Side-chain substitutions in an antibody designed against a YokE-like PH domain

The starting design was an antibody Fv with no well-defined position on its target, a YokE-like PH domain-containing protein from the Terrabacteria group. All structures and effects on binding described here were a prediction model's presumably reasonable guesses, not measurements.

Target sequence: MNDKVLIQIGCMYKAHLPTLIYIPGQLVLNGHTLVFKSYYTNHNPLNLDIDVKKIIRYQIRKGLLGHKLLIYYNQTWYKFSHFKANELQALVHYIDEIQAN

Starting design: VH: QVQLVQSGAEVKKPGASVKVSCKAFGYTSTRGRVHWVRQAPGQGLEWVGWINPNKDIIRYAQKFQGRVTMTRDTSISTAYMELSRLRSDDTAVYYCARSDKGGFSDMDSWGQGTMVTVSS VL: DIQMTQSPSSVSASVGDRVTIACQASQYGLTRNNWYQQRPGKAPQLLIYKADKLASGVPSRFSGSGSGTDFTLTINSLQPEDFATYYCQQNLLSTLTFGGGTKLEIK

Predicted structure:
């Protein structure tokens, strides 16, 4: 069945590693699944799938690395940065709409 | 254009429950969310929650968790808000509002309000 | 939930004046801010959505601006029908919060 990509935006993902590592890639919203696709490989284990309907909360922050998005999902905070403001605004609009529908 | 018509004023005693209805008129607006917003006398607006009129999806403001229930009857285009264990500080005008065209939070149509008075 | 602080709580002005009302959110919200007008004895009405976009039928003397945590509503040439209470509103993850309101009164 066709998956409808609602948004695809570039960002950095802070991986859960002991060192400070930011992974460049894209957040892709397909249906109600938010997927981080790293630029490193197509099948790397750093990819992340988030069911938007199960996001507990999120926070938006303005920082030195640009706009940030923090998502609390599956008892874990996932951190993304380097968003353009207008693209992050569109993403959180879709998150809210998916949660409301 | 959607028109929202609410049930009439209610007078209740502390500890009772109240159920306010909000009927939509207008053949073009069966989509969007029905919000409930209250306003105590001389006070500001306070969001209570919303219900999706087409699905069983509901969100309540944290202050009202456990005391409010929102339901709907799609066959008569009506949404309901029930508030239980009433206190005197629940005295307010209760509005329904719909968000039909913009984002879910853009309340572009409002009911006339229902006065709920809670007194001993 | 988001906390919203409006200022001033009231303002006196004359017809023809320019009035600016401020709203501050406790969390960064980008341009996710709406404004409502409530005339005495009436239900609120949507004025501004997405920080700066006019709702249908709203006169161009109304404008909104801001991003992040700080938002403003401006009325450029106050008319008699504009004496009302104004509320800002923000949403985060399908929940909503209103500001405390600003009452605009005839001087």

Heavy- and light-chain residues carry the prefixes H: and L:, numbered sequentially along each chain, and target residues carry no prefix. Each candidate was made from, and compared with, the best design so far, called the reference.

The first candidate, H:N52W/L:L30N, enlarged a side chain in CDR-H2 and made one in CDR-L1 polar. Neither original residue had assignable contacts. The calculation disfavored the pair, and the antibody remained unplaced, leaving no structural explanation.

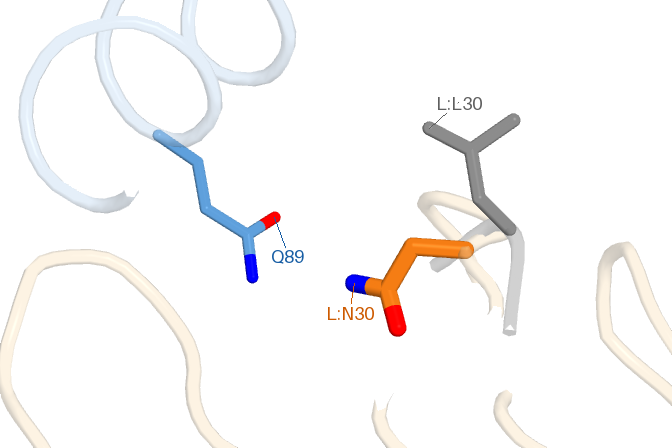
L:L30N near target Gln89, with the old side chain gray, the new one orange and target residues blue. The close-ups each come from a single predicted structure, whose polar contacts are dashed; the discussion ignores those that don't recur across predictions.

H:R59L removed a positive charge from CDR-H2, again at a position without a defined partner. It was disfavored. No reliable pose emerged to show why.

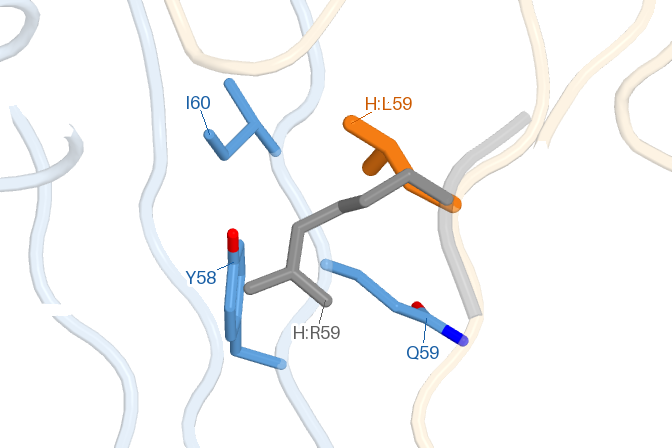
H:R59L near target Tyr58, Gln59 and Ile60.

L:L30F/L:L93Q replaced leucines in CDR-L1 and CDR-L3, neither with established contacts. This candidate was favored by the calculation and became the reference. The antibody now had a definite site. L:Phe30 packed against strand residues Ile60 and His67 and helix residues Ala85, Leu88 and Gln89. L:Gln93 lay against Arg57 and Tyr58, making hydrogen bonds to Tyr58 that involved the backbone. A ring on a largely nonpolar patch and polar pairing along a strand plausibly anchored the antibody, although neither substitution could be credited alone.

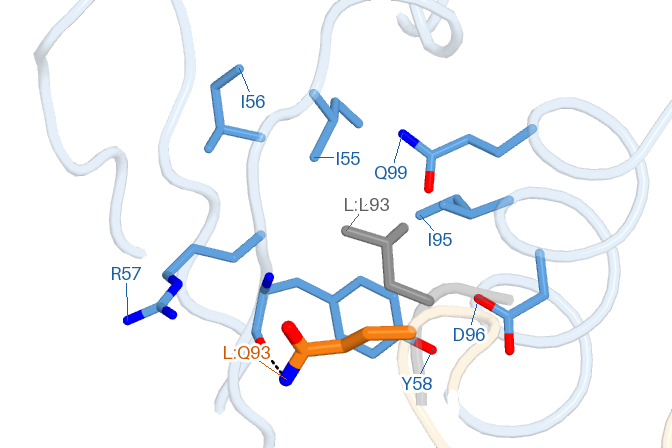
L:L93Q near target Arg57, Tyr58, Asp96 and Gln99.

L:Y28E/L:F30Y added a hydroxyl to that ring and replaced L:Tyr28, which touched Ile60, Lys62 and His67 and hydrogen-bonded to the histidine. The calculation strongly disfavored the combination. The pose became uncertain, perhaps through lost aromatic packing at L:28, the cost of burying a hydroxyl at L:30, or both.

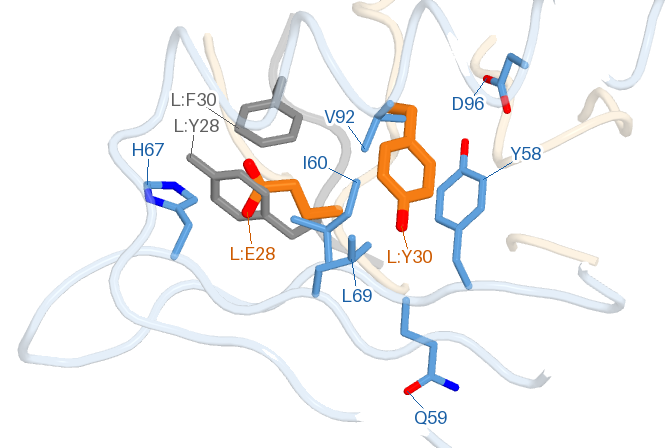
L:Y28E/L:F30Y near target Tyr58, Ile60, His67 and Val92.

In H:I57Y/L:Q93W, aromatic residues replaced H:Ile57, which rested on Ala100 and Asn101 at the target's C terminus, and L:Gln93, the partner of Arg57 and Tyr58. The calculation was essentially indifferent, and the reference was kept. In a shifted pose, H:Tyr57 reached Lys53, while L:Trp93 packed against Tyr58, Asp96 and Gln99 and hydrogen-bonded to Gln99. Such gains apparently offset the losses, which included a salt bridge between H:Arg31 and Glu97.

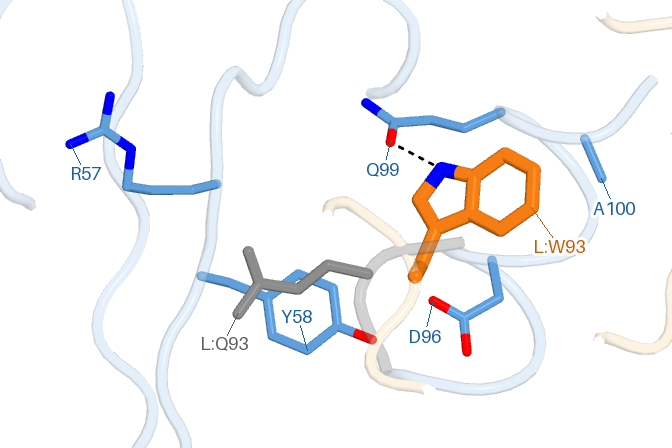
L:Q93W near target Arg57, Tyr58, Asp96 and Gln99.

L:T31R/L:R32H altered neighbors in CDR-L1, where L:Thr31 grazed Gln89 and L:Arg32 formed a salt bridge with Asp96. It was strongly disfavored, and no dependable pose remained. Histidine, shorter and mostly uncharged, probably could not sustain the salt bridge, though the new arginine may also have interfered.

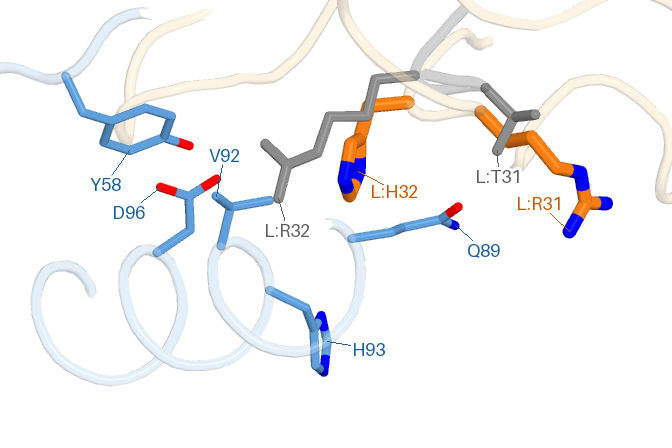
L:T31R/L:R32H near target Tyr58, Gln89 and Asp96.

Next came L:T31E/L:S94G. The threonine had only its light contact with Gln89, and L:Ser94 merely brushed Asp96, Gln99 and Ala100. The calculation disfavored this candidate, whose placement was unclear. Such faint contacts explained little, although glycine may have loosened CDR-L3.

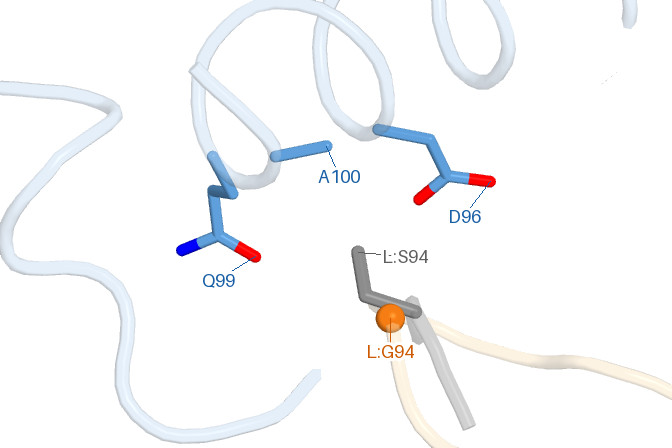
L:S94G near target Asp96, Gln99 and Ala100.

L:Y28Q changed only the tyrosine lying against Ile60, Lys62 and His67. It was strongly disfavored by the calculation, and the antibody lost its defined position. Since glutamine can also form hydrogen bonds, the result suggested that the ring's broad surface and reach mattered.

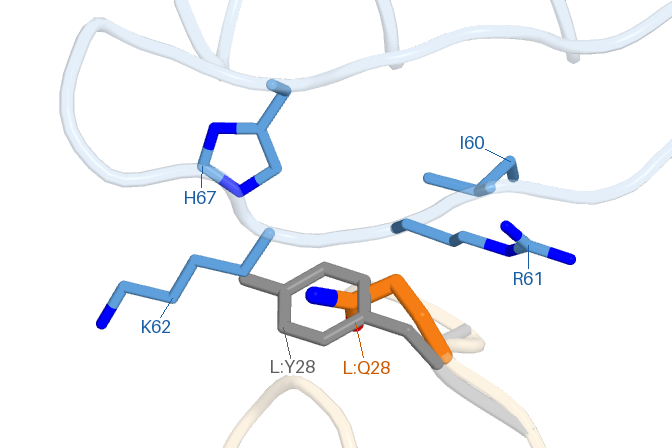
L:Y28Q near target Ile60, Arg61, Lys62 and His67.

H:I57T/L:F30E replaced the isoleucine on Ala100 and Asn101 and the phenylalanine on the patch around Ile60 and Leu88. The calculation disfavored it by a wide margin. With no settled pose, the cause could only be inferred, but a carboxylate would have been costly to bury against those nonpolar side chains.

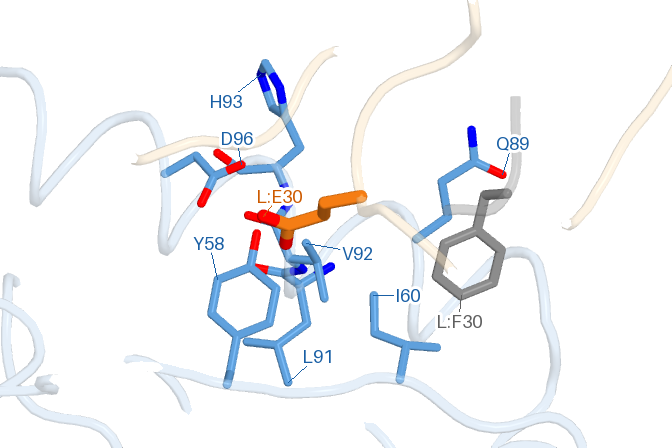
L:F30E near target Tyr58, Ile60, Gln89 and Val92.

H:I57N put a polar amide in place of the isoleucine touching Ala100 and Asn101. It was neither favored nor disfavored, so the reference stood. The asparagine only skimmed Gln99, and the salt bridge from H:Arg31 to Glu97 disappeared, suggesting that neither this bridge nor the isoleucine's packing was essential.

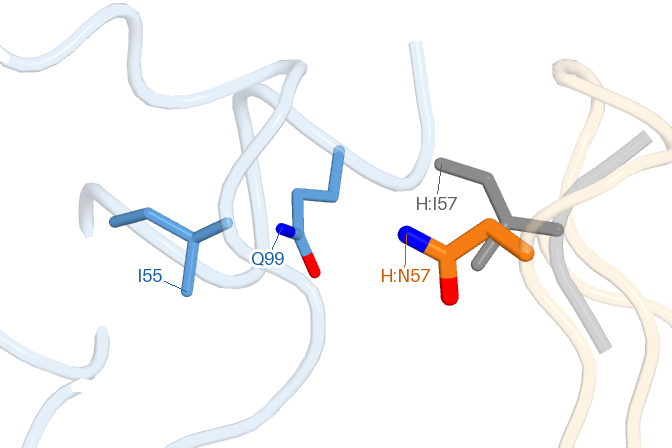
H:I57N near target Ile55 and Gln99.

L:S94N lengthened the serine that sat just within reach of Asp96, Gln99 and Ala100. The calculation strongly favored it, and it became the reference. L:Asn94 packed against Asp96 and hydrogen-bonded to its backbone, while L:Phe30 traded contact with His67 for Val92. The amide probably spanned a gap to the helix that serine had left open.

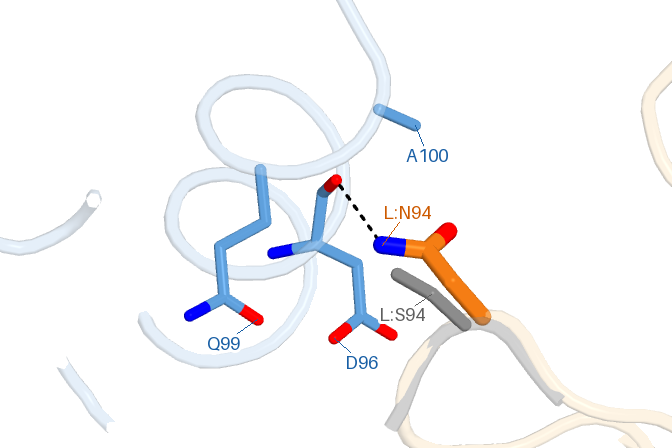
L:S94N near target Asp96, Gln99 and Ala100.

H:I57N was then made in the new reference, where isoleucine still lay on Ala100 and Asn101. The calculation again showed no real preference, and isoleucine stayed. Asparagine made only glancing contact with those residues, and H:Arg33 lost its hydrogen bonds to them. This end of the interface appeared tolerant.

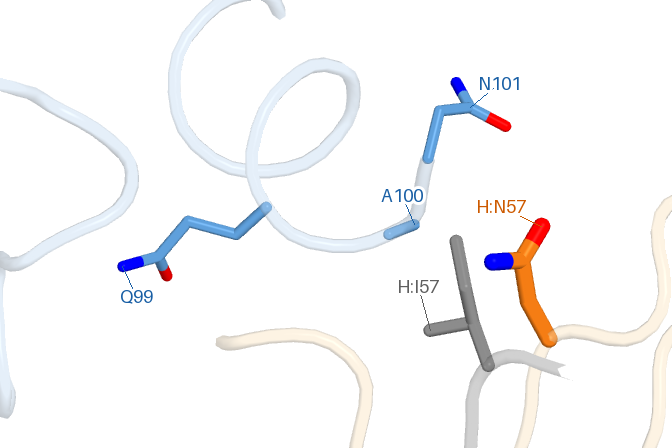
H:I57N near target Gln99, Ala100 and Asn101.

H:K55F/L:F30V replaced a CDR-H2 lysine that scarcely reached Asn101 and the ring now covering Ile60, Leu88, Gln89 and Val92. The pair was strongly disfavored and could not be placed reliably. Valine, although nonpolar, was probably too small to cover the patch, but the heavy-chain substitution may have contributed.

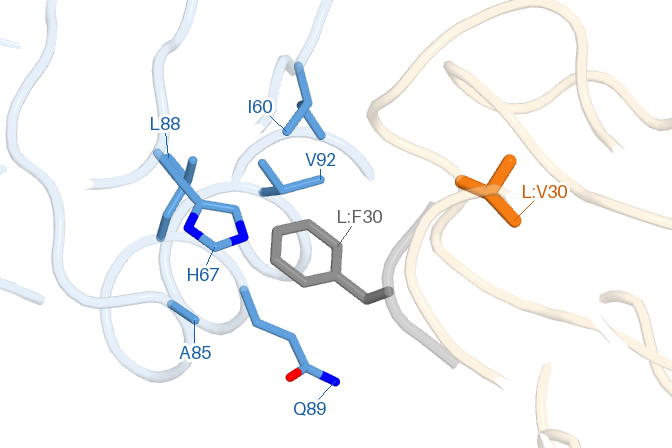
L:F30V near target Ile60, Leu88, Gln89 and Val92.

L:T31D/L:Q93N changed the threonine at the edge of Gln89 and shortened the glutamine bonded to Tyr58. Favored by the calculation, both substitutions passed into the reference. L:Asp31 hydrogen-bonded to Gln89, and L:Asn93 kept the backbone bonding to Tyr58 while packing against it and Arg57. New hydrogen bonds also joined L:Arg32 to Tyr58 and H:Lys55 to the Asn101 backbone, although L:Phe30 left Val92. The shared benefit plausibly came from a better-fitting polar network.

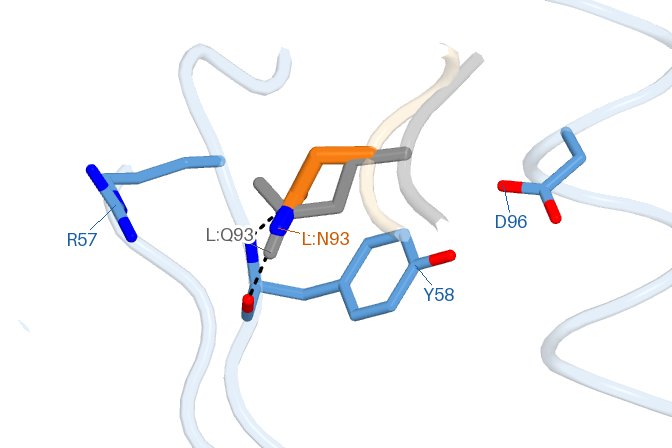
L:Q93N near target Arg57, Tyr58 and Asp96.

H:I57Y/L:Y28M enlarged the residue on Ala100 and Asn101 and removed the ring on Ile60, Lys62 and His67. The calculation disfavored the result. H:Tyr57 kept the isoleucine's partners, but H:Arg33 lost its hydrogen bonds to them, and L:Met28 touched only Ile60. Because the same H:Arg33 loss had been tolerated earlier, methionine was the likelier cause.

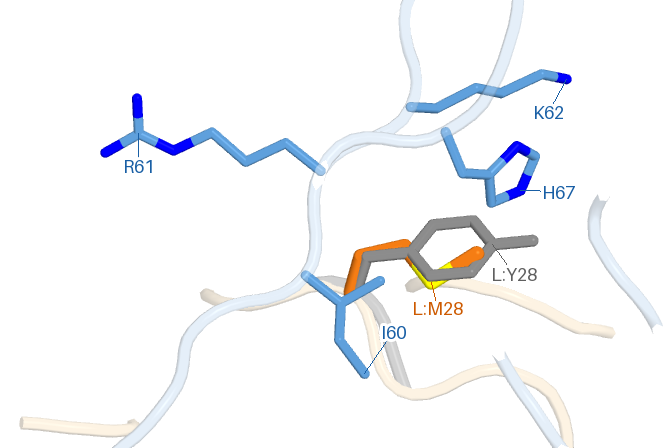
L:Y28M near target Ile60, Arg61, Lys62 and His67.

L:Y28L/L:D31S replaced the residues hydrogen-bonded to His67 and Gln89, respectively. This combination was disfavored. Leucine still packed against Ile60, Lys62 and His67, and L:Phe30 regained Val92, but serine made no lasting contact and both hydrogen bonds were gone. Packing alone apparently did not make up for them.

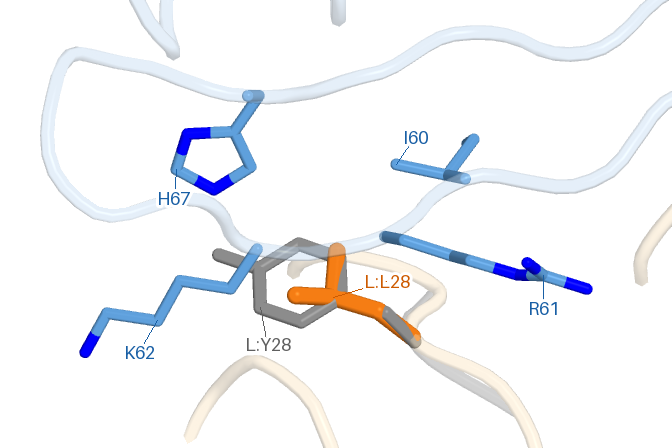
L:Y28L near target Ile60, Arg61, Lys62 and His67.

H:K55L/L:F30T removed the lysine bonded to the Asn101 backbone and the ring against Ile60, Ala85, Leu88 and Gln89. The calculation strongly disfavored it and yielded no trustworthy pose. Leucine's side chain cannot form hydrogen bonds, and threonine offers little nonpolar surface, so either change could have contributed.

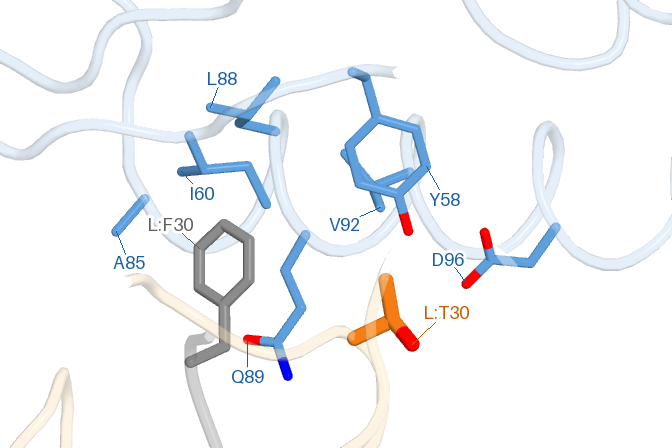
L:F30T near target Ile60, Ala85, Leu88 and Gln89.

The best design overall therefore carried L:L30F/L:T31D/L:L93N/L:S94N, with the heavy chain unchanged. It was strongly favored over the starting design, and its interface was predicted with confidence.

Final design: VH: QVQLVQSGAEVKKPGASVKVSCKAFGYTSTRGRVHWVRQAPGQGLEWVGWINPNKDIIRYAQKFQGRVTMTRDTSISTAYMELSRLRSDDTAVYYCARSDKGGFSDMDSWGQGTMVTVSS VL: DIQMTQSPSSVSASVGDRVTIACQASQYGFDRNNWYQQRPGKAPQLLIYKADKLASGVPSRFSGSGSGTDFTLTINSLQPEDFATYYCQQNLNNTLTFGGGTKLEIK

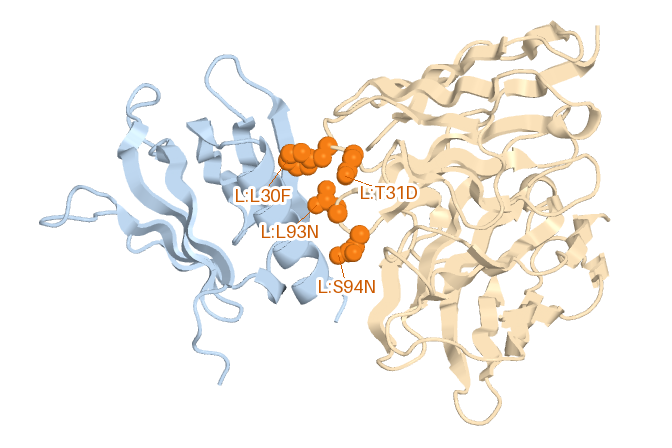
The final complex, with the target pale blue, the antibody pale orange and the side chains that differ from the start as orange spheres.

Against this target, the predictions favored a light chain spanning the strand residues around Tyr58 and Ile60 and the helix from Ala85 onward. The clearest evidence, from single substitutions, supported tyrosine at L:28, packing on the strands and bonding to His67, and asparagine at L:94, reaching the Asp96 backbone. Paired substitutions pointed to phenylalanine at L:30 for the Ile60 and Leu88 patch, a short hydrogen-bonding aspartate at L:31 for Gln89, arginine at L:32 for Asp96, and an amide residue at L:93 with backbone bonding to Tyr58. The heavy chain covered the C terminus, where H:57 accepted either isoleucine or asparagine. The predictions argued against removing the ring at L:28 and, less directly, against small, polar or charged residues at L:30, loss of the charge at L:32, and glycine at L:94.